# Tuning a nanobody against an anti-sigma factor antagonist

The starting design is a nanobody that sits against the helices of an anti-sigma factor antagonist, using all three CDRs and part of its framework.

Target: MSPLNITTRDAGTGPVLEISGELDYANVSALQKRLDGLTLRQGQRLVLDMRGLEFCDSSGITALLAARGRAEAVQAEIALAAVPANTLRVLRIVGLDQIFTIHPDSETATRP

Starting nanobody: EVQLVESGGGLVQPGRSLTLSCAASGFLSSNALVTWYRQAPGKQRELVAFILGDYTYYADSVKGRFTISRDNAKNSIYLQMNSLRPEDTALYYCAAVNIKISLDPPPEEYWGQGTQVTVSS

Computed backbone of the complex, before any changes:
Amino acid sequence: MSPLNITTRDAGTGPVLEISGELDYANVSALQKRLDGLTLRQGQRLVLDMRGLEFCDSSGITALLAARGRAEAVQAEIALAAVPANTLRVLRIVGLDQIFTIHPDSETATRP
Amino acid sequence: EVQLVESGGGLVQPGRSLTLSCAASGFLSSNALVTWYRQAPGKQRELVAFILGDYTYYADSVKGRFTISRDNAKNSIYLQMNSLRPEDTALYYCAAVNIKISLDPPPEEYWGQGTQVTVSS
């Protein structure tokens, strides 16, 4: 499948990371590096746009949890956007939908 | 094929402890995501805790009182429940997913039938 690609854009509410391709054990460090480089401030919202995500394993889910921890550490919000159906099903089975705000797309996720 | 069986529930007084176990009878990856849920009558199923590899998560209502752990040799997941309160009364379930999240095939989910925990004076 497609190699992992991460692009960052600034929305009025905060940064949006657009994640596409395969997110797995072999490449999850690239996402962690992008998160380490973000400027995220209290009151902002970090959005992970997953529209282009083709594959995600347990390392990918751990990276989502790490992103949540970073947002909490600075009293910022986090949301997931456009989560693919199979990934969303897994999140719901294990209760992660109860700890992440999930929007159908990044347009909705970036509304004030 | 994985089957999950919960055990360890019972009736206890407030302030006491219980250990729940979730035993898997079949292959469960050491990287499987395993969640303890609880459901009280008339309420929605509530996430209590989950374990994913070395990562653990606890709902705010149980932080500091409950501990989740995994014993891969016994193919079992445990929930140690200390300082139990009447509001912890619920049917406790475990659920598991062997995570390879892909479009094809979808990951298989497994659920237990639950074990009742009742906390009352």

Numbering is sequential along each chain and follows no antibody scheme. Binder L33, T35, Y37, V97 and W111 gather around target I93 and V94, while binder F50 covers target L65, L96 and I99. CDR3 reaches the target's F55 to D57 strand, and binder E109 forms a salt bridge with target R89.

All structures are computed, and each change in binding is a model's judgment of the interface, not a measurement. Every mutant is built from and compared with the working design, the best nanobody so far.

## Mutant 1

F to Q at position 50, Y to F at 55 and L to T at 103 are together predicted to be severely damaging. The model cannot place this mutant reliably, so its contacts are unknown. Polar glutamine may suit target L65, L96 and I99 poorly, but the three effects cannot be separated.

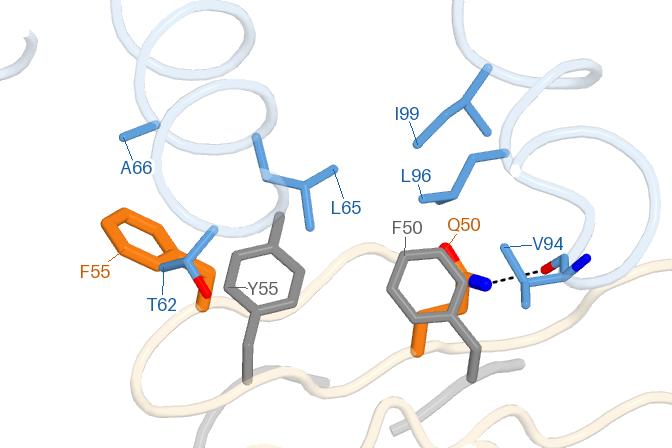
F to Q at 50 and Y to F at 55 near target L65, L96 and I99, with old side chains gray, new ones orange and target residues blue. Here and below, any dashes link polar atoms that lie close in one sampled model; the text counts only contacts that most of the models share.

## Mutant 2

I to N at position 99 leaves predicted binding about the same. Isoleucine rests against target D57, S58 and I61, whereas asparagine only grazes the first two. New contacts elsewhere, including binder L33 with target I61, may compensate. The working design keeps isoleucine.

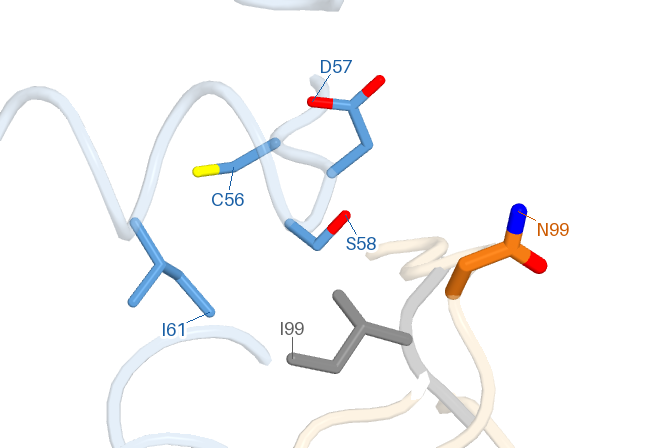
I to N at 99 beside target D57, S58 and I61.

## Mutant 3

The calculation is indifferent to I to W at position 101 with S to Q at 102. Either residue at 101 merely brushes target F55, and glutamine gives up the serine's contact with that ring at no evident net cost. Neither mutation is kept.

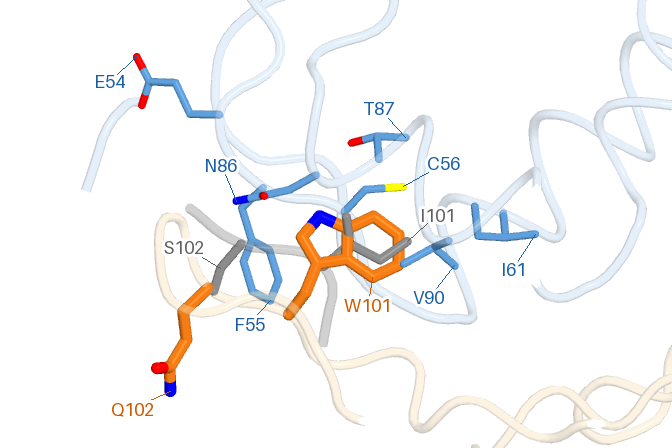
I to W at 101 and S to Q at 102, with target F55, C56 and N86.

## Mutant 4

With F to W at position 50 and S to M at 102, the nanobody is less likely to bind, by the model. Methionine trades target F55 for C56, T87 and V90. Tryptophan keeps target L65 and L96 but loses I99, and binder T35 lets go of target V94. The larger ring may disturb the neighboring fit, though it is not tested alone.

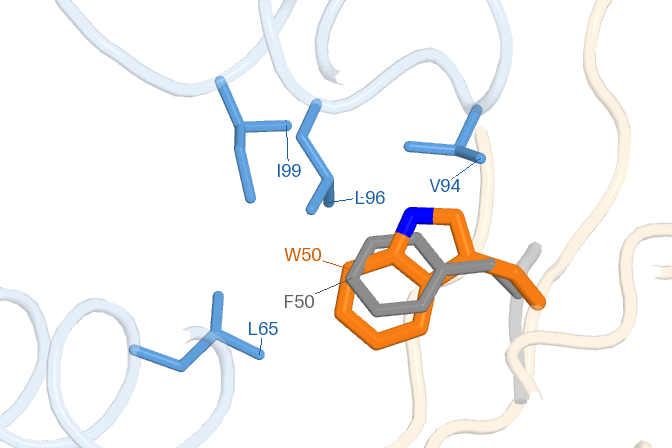
F to W at 50 among target L65, V94, L96 and I99.

## Mutant 5

Combining L to F at position 33, T to A at 35 and V to W at 97 has a negative predicted effect. Phenylalanine still meets target V94, but alanine lacks the hydroxyl that bonds to that residue's backbone. Tryptophan loses target V90, and binder Y37 rearranges its hydrogen bonds. Crowding and the missing hydroxyl are both plausible causes.

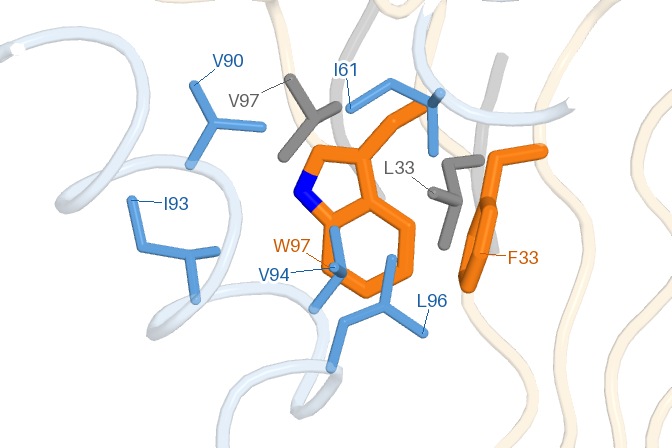
V to W at 97 and L to F at 33 around target V90, I93 and V94.

## Mutant 6

I to S at position 101 is disfavored by the calculation. Both side chains hardly reach target F55, so local contacts do not explain this. The effect may be indirect, since binder F50 loses target I99 and binder V97 loses target V90.

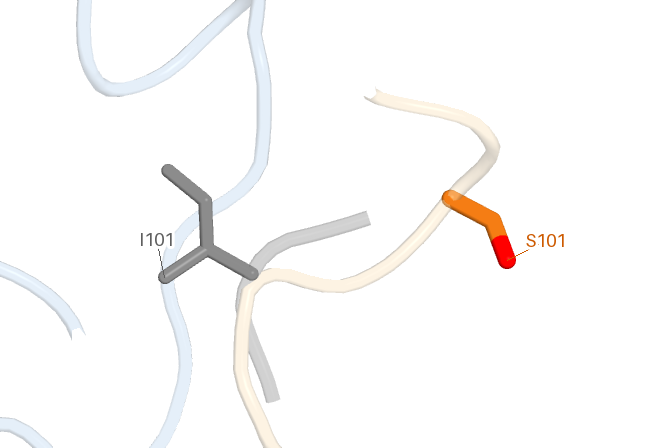
I to S at 101, with the old binder laid onto the new pose.

## Mutant 7

V to T at position 97 plus P to V at 106 is predicted to be damaging. The new valine gains firmer contact with target R89, but binder E109 loses its salt bridge there. Threonine keeps only V94 of target V90, I93 and V94, and binder T35 detaches from that same residue. A hydroxyl at 97 may be a poor match for such hydrophobic neighbors.

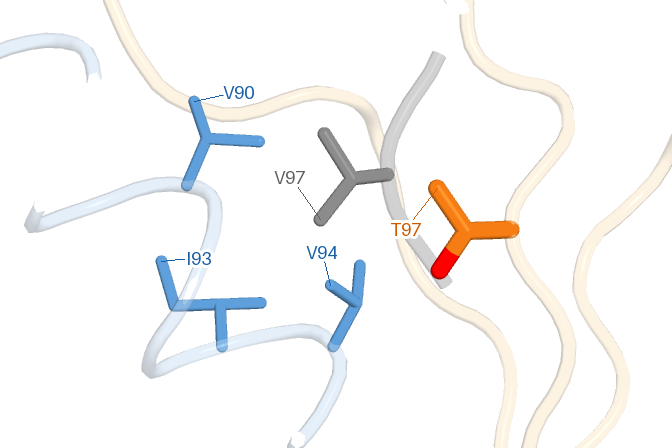
V to T at 97 facing target V90, I93 and V94.

## Mutant 8

G to L at position 53 plus P to Y at 105 is predicted to be advantageous. Neither old residue has a lasting target contact. Leucine now lies against target S58 and T62, and the tyrosine's backbone hydrogen-bonds to target N86. Binder K100 also reaches target F55, and binder L103 pairs backbones with target E54. Either mutation could be responsible, and both enter the working design.

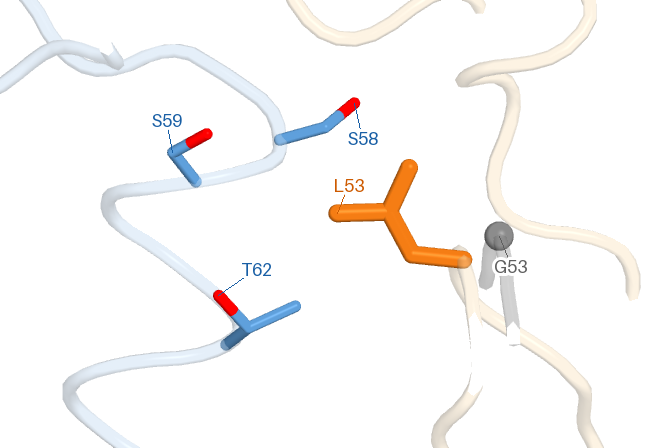
G to L at 53 beside target S58, S59 and T62.

## Mutant 9

V to I at position 97 makes binding less likely, by the model. Both residues touch target V90, I93 and V94, so the contacts offer no explanation. Perhaps the site has little room for an extra carbon.

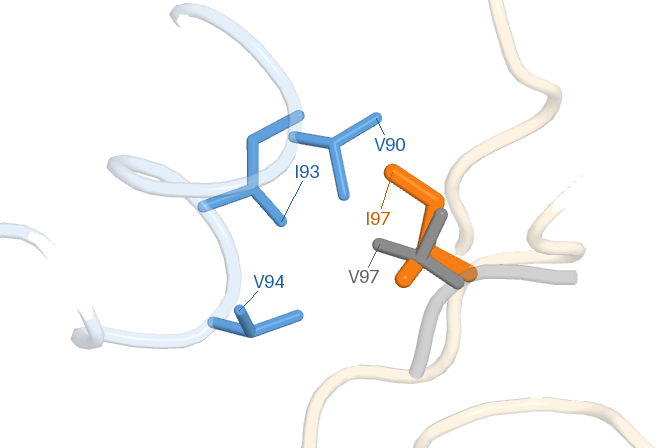
V to I at 97 with target V90, I93 and V94.

## Mutant 10

P to V at position 106, this time alone, is strongly favored by the calculation and joins the working design. Proline only skims target N86 and R89, while valine settles against N86. Binder Y37 and Y105 each lose a hydrogen bond, so the contacts hardly account for so large a gain. Removing proline's backbone constraint may let CDR3 sit better. This casts suspicion on the threonine in mutant 7, although the background differs.

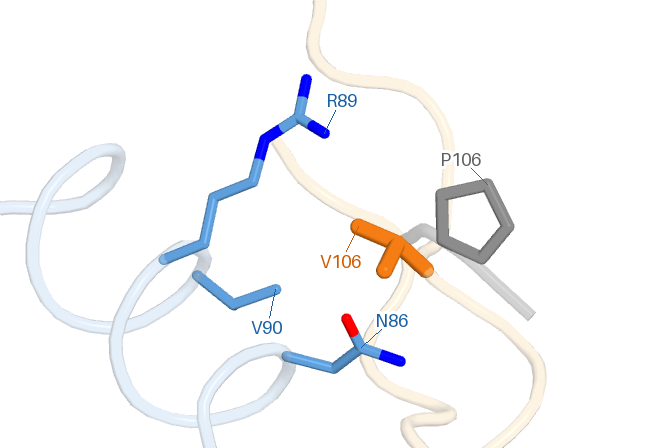
P to V at 106 near target N86, R89 and V90.

## Mutant 11

For T to F at position 35 with F to L at 50, the predicted effect is strongly negative. Phenylalanine at 35 touches target V94 but cannot replace threonine's hydrogen bond. Leucine keeps target L96 and loses L65 and I99, while binder V97 comes away from target V90 and I93. Adding bulk at one site and removing it at another probably spoils the fit.

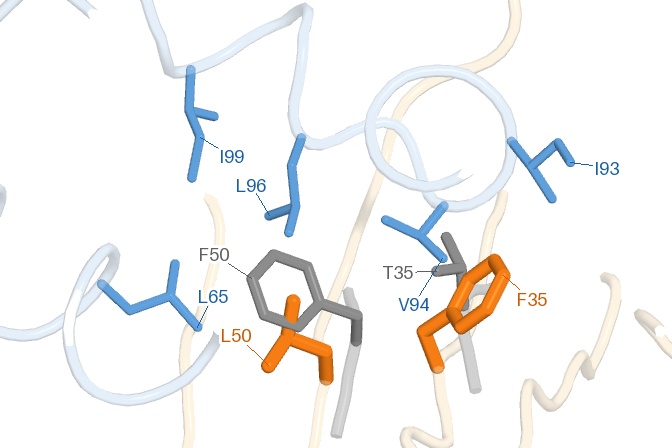
F to L at 50 and T to F at 35, with target L65, V94 and L96.

## Mutant 12

N to S at position 31, L to M at 33 and L to I at 52 make the nanobody more likely to bind, by the model. Position 31 stays at the fringe of target S58. Flexible methionine keeps target V94 and extends to L96, while isoleucine adds target T62 to S58 and I61. Broader packing is a plausible reason, and all three mutations carry forward.

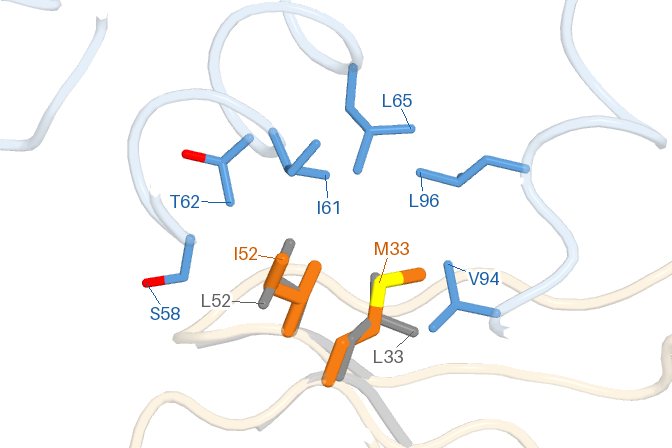
L to I at 52 and L to M at 33, with target I61, T62, V94 and L96.

## Mutant 13

S to N at position 31, Y to L at 55 and I to K at 99 are disfavored as a set. The backbone at 31 gains a hydrogen bond to target S58, and leucine touches target T62 as well as L65. Lysine, however, loses isoleucine's contacts with target D57 and S58 and forms no salt bridge with the aspartate. Binder I52 and L53 also lose some packing, so the cause may be spread out.

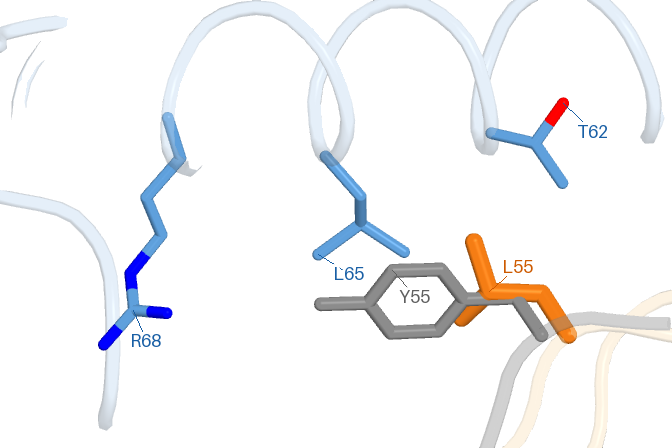
Y to L at 55 near target T62, L65 and R68.

## Mutant 14

K to R at position 100 and S to T at 102 are predicted to be tolerated, without any gain. Arginine lies on target F55 as lysine does. Threonine adds contact with target M1 and F55, and its backbone keeps the hydrogen bond to target N86. These conservative swaps are not adopted.

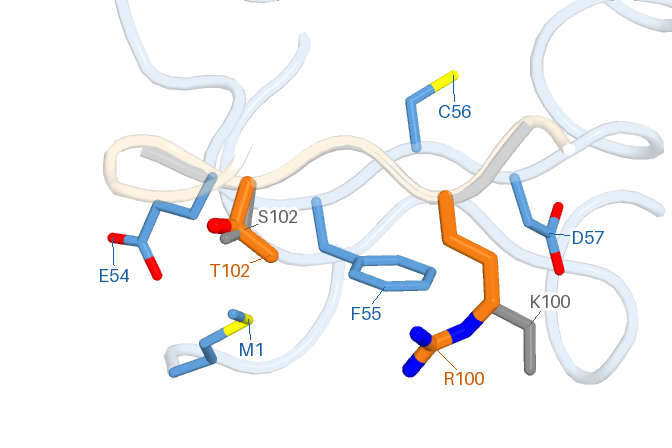
S to T at 102 and K to R at 100 by target M1, E54 and F55.

## Mutant 15

The predicted effect of V to Q at position 97 with L to T at 103 is negative. Glutamine trades target V94 for V90, placing an amide on a hydrophobic surface. Threonine preserves the backbone hydrogen bonds to target E54 and N86 but loses leucine's packing against E54. Either loss of nonpolar surface could matter.

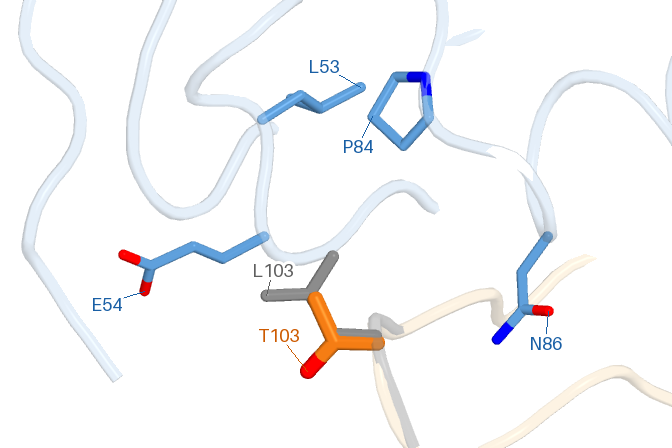
L to T at 103 among target L53, E54, P84 and N86.

## Mutant 16

S to R at position 102 makes no appreciable difference to the prediction and is not kept. Arginine adds contact with target F55, and the hydrogen bond to target N86 survives. That bond uses the binder's backbone, which may explain the latitude in side chain.

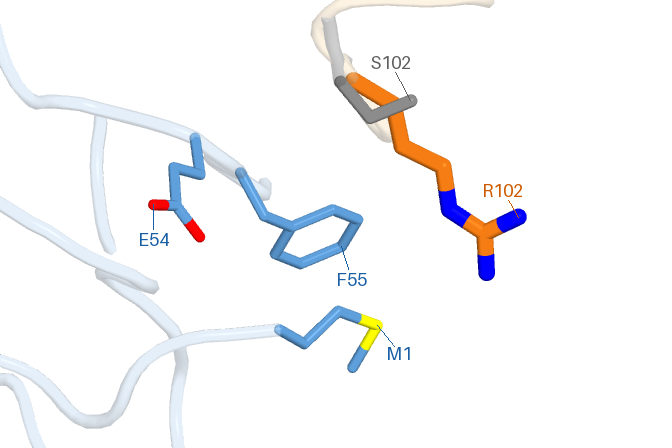
S to R at 102 beside target M1, E54 and F55.

## Mutant 17

Y to L at position 55, I to L at 101 and Y to R at 105 are jointly predicted to be damaging. Positions 55 and 105 keep their partners. In the working design, binder I101 now pairs backbones with target C56 and nestles against target N86, T87 and V90. Leucine retains the pairing and V90 but packs against C56 in place of N86 and T87. Binder S102 and V106 lose target N86 too, suggesting that the loop's hold there matters.

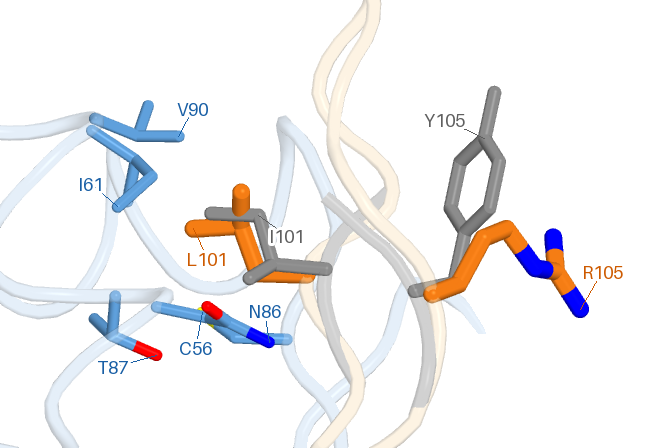
I to L at 101 and Y to R at 105, with target C56, N86, T87 and V90.

## Mutant 18

With G replacing F at position 50, binding is less likely, by the model. Glycine has no side chain to cover target L65, L96 and I99, and binder Y57 also loses target I99. This single mutation is the most direct evidence that the ring contributes.

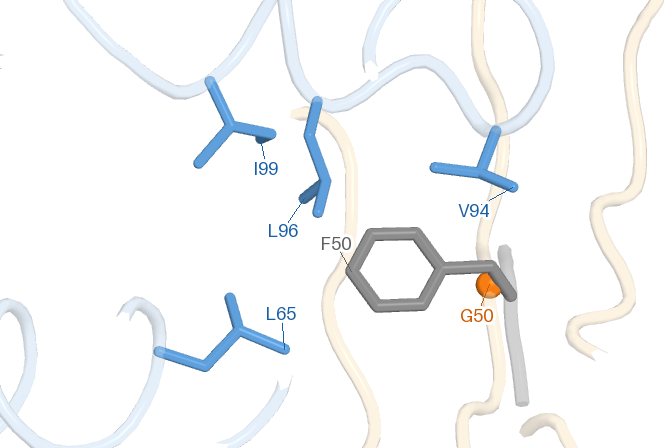
F to G at 50 opposite target L65, L96 and I99.

## Mutant 19

L to T at position 53 with E to A at 109 comes out neutral in the calculation. Leucine covers target S58, S59 and T62, whereas threonine only grazes S58 and T62. Alanine keeps target I93 but drops the salt bridge to target R89. A new hydrogen bond from binder S31 to target S58 may offset these losses. The working design is unchanged.

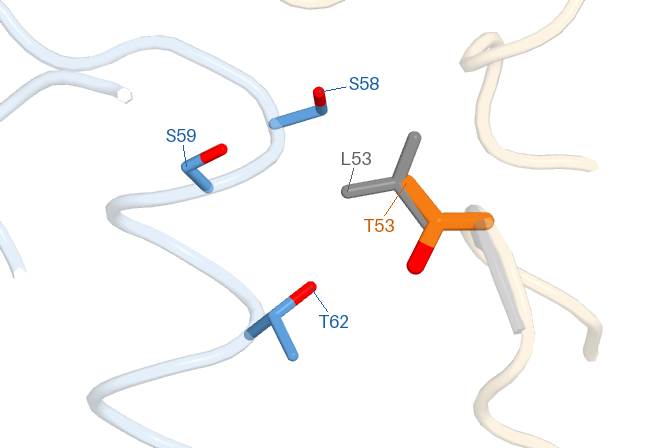
L to T at 53 near target S58, S59 and T62.

## What this target wants

The best design overall is mutant 12: EVQLVESGGGLVQPGRSLTLSCAASGFLSSSAMVTWYRQAPGKQRELVAFIILDYTYYADSVKGRFTISRDNAKNSIYLQMNSLRPEDTALYYCAAVNIKISLDYVPEEYWGQGTQVTVSS

The model rates it far more likely to bind than the start. It carries N to S at position 31, L to M at 33, L to I at 52, G to L at 53, P to Y at 105 and P to V at 106.

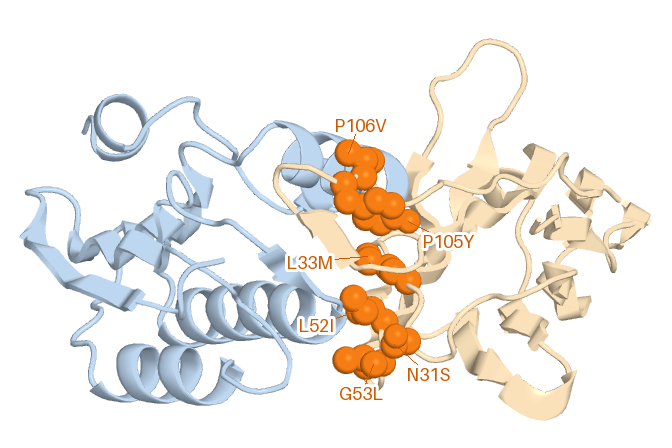
The final complex, with the target pale blue, the binder pale orange and side chains that differ from the start as orange spheres.

The predictions favor a closely fitted hydrophobic center. That means phenylalanine at binder position 50 over target L65, L96 and I99, and a compact valine at 97 against target I93 and V94. Binder T35 and Y37 supply hydroxyls for the target's backbone. Every mutant that alters 35, 50 or 97 is disfavored, though only 50 and 97 are tested alone.

Around that center, the calculation favors nonpolar side chains at binder 33, 52 and 53, with methionine reaching target L96 and the other two lying along the target's S58 to T62 helix. These gains come from combined mutations. In CDR3, it prefers isoleucine at 101 and valine at 106, in a loop whose backbone bonds to target E54, C56 and N86. Valine at 106 is the one gain traced to a single mutation.

Binder position 102 accepts several polar side chains, and the salt bridge from 109 looks dispensable in the one pairing tried. The predictions argue against shrinking or enlarging the ring at 50, adding bulk or polarity at 97, removing the hydroxyl at 35, or cutting 101 down to serine.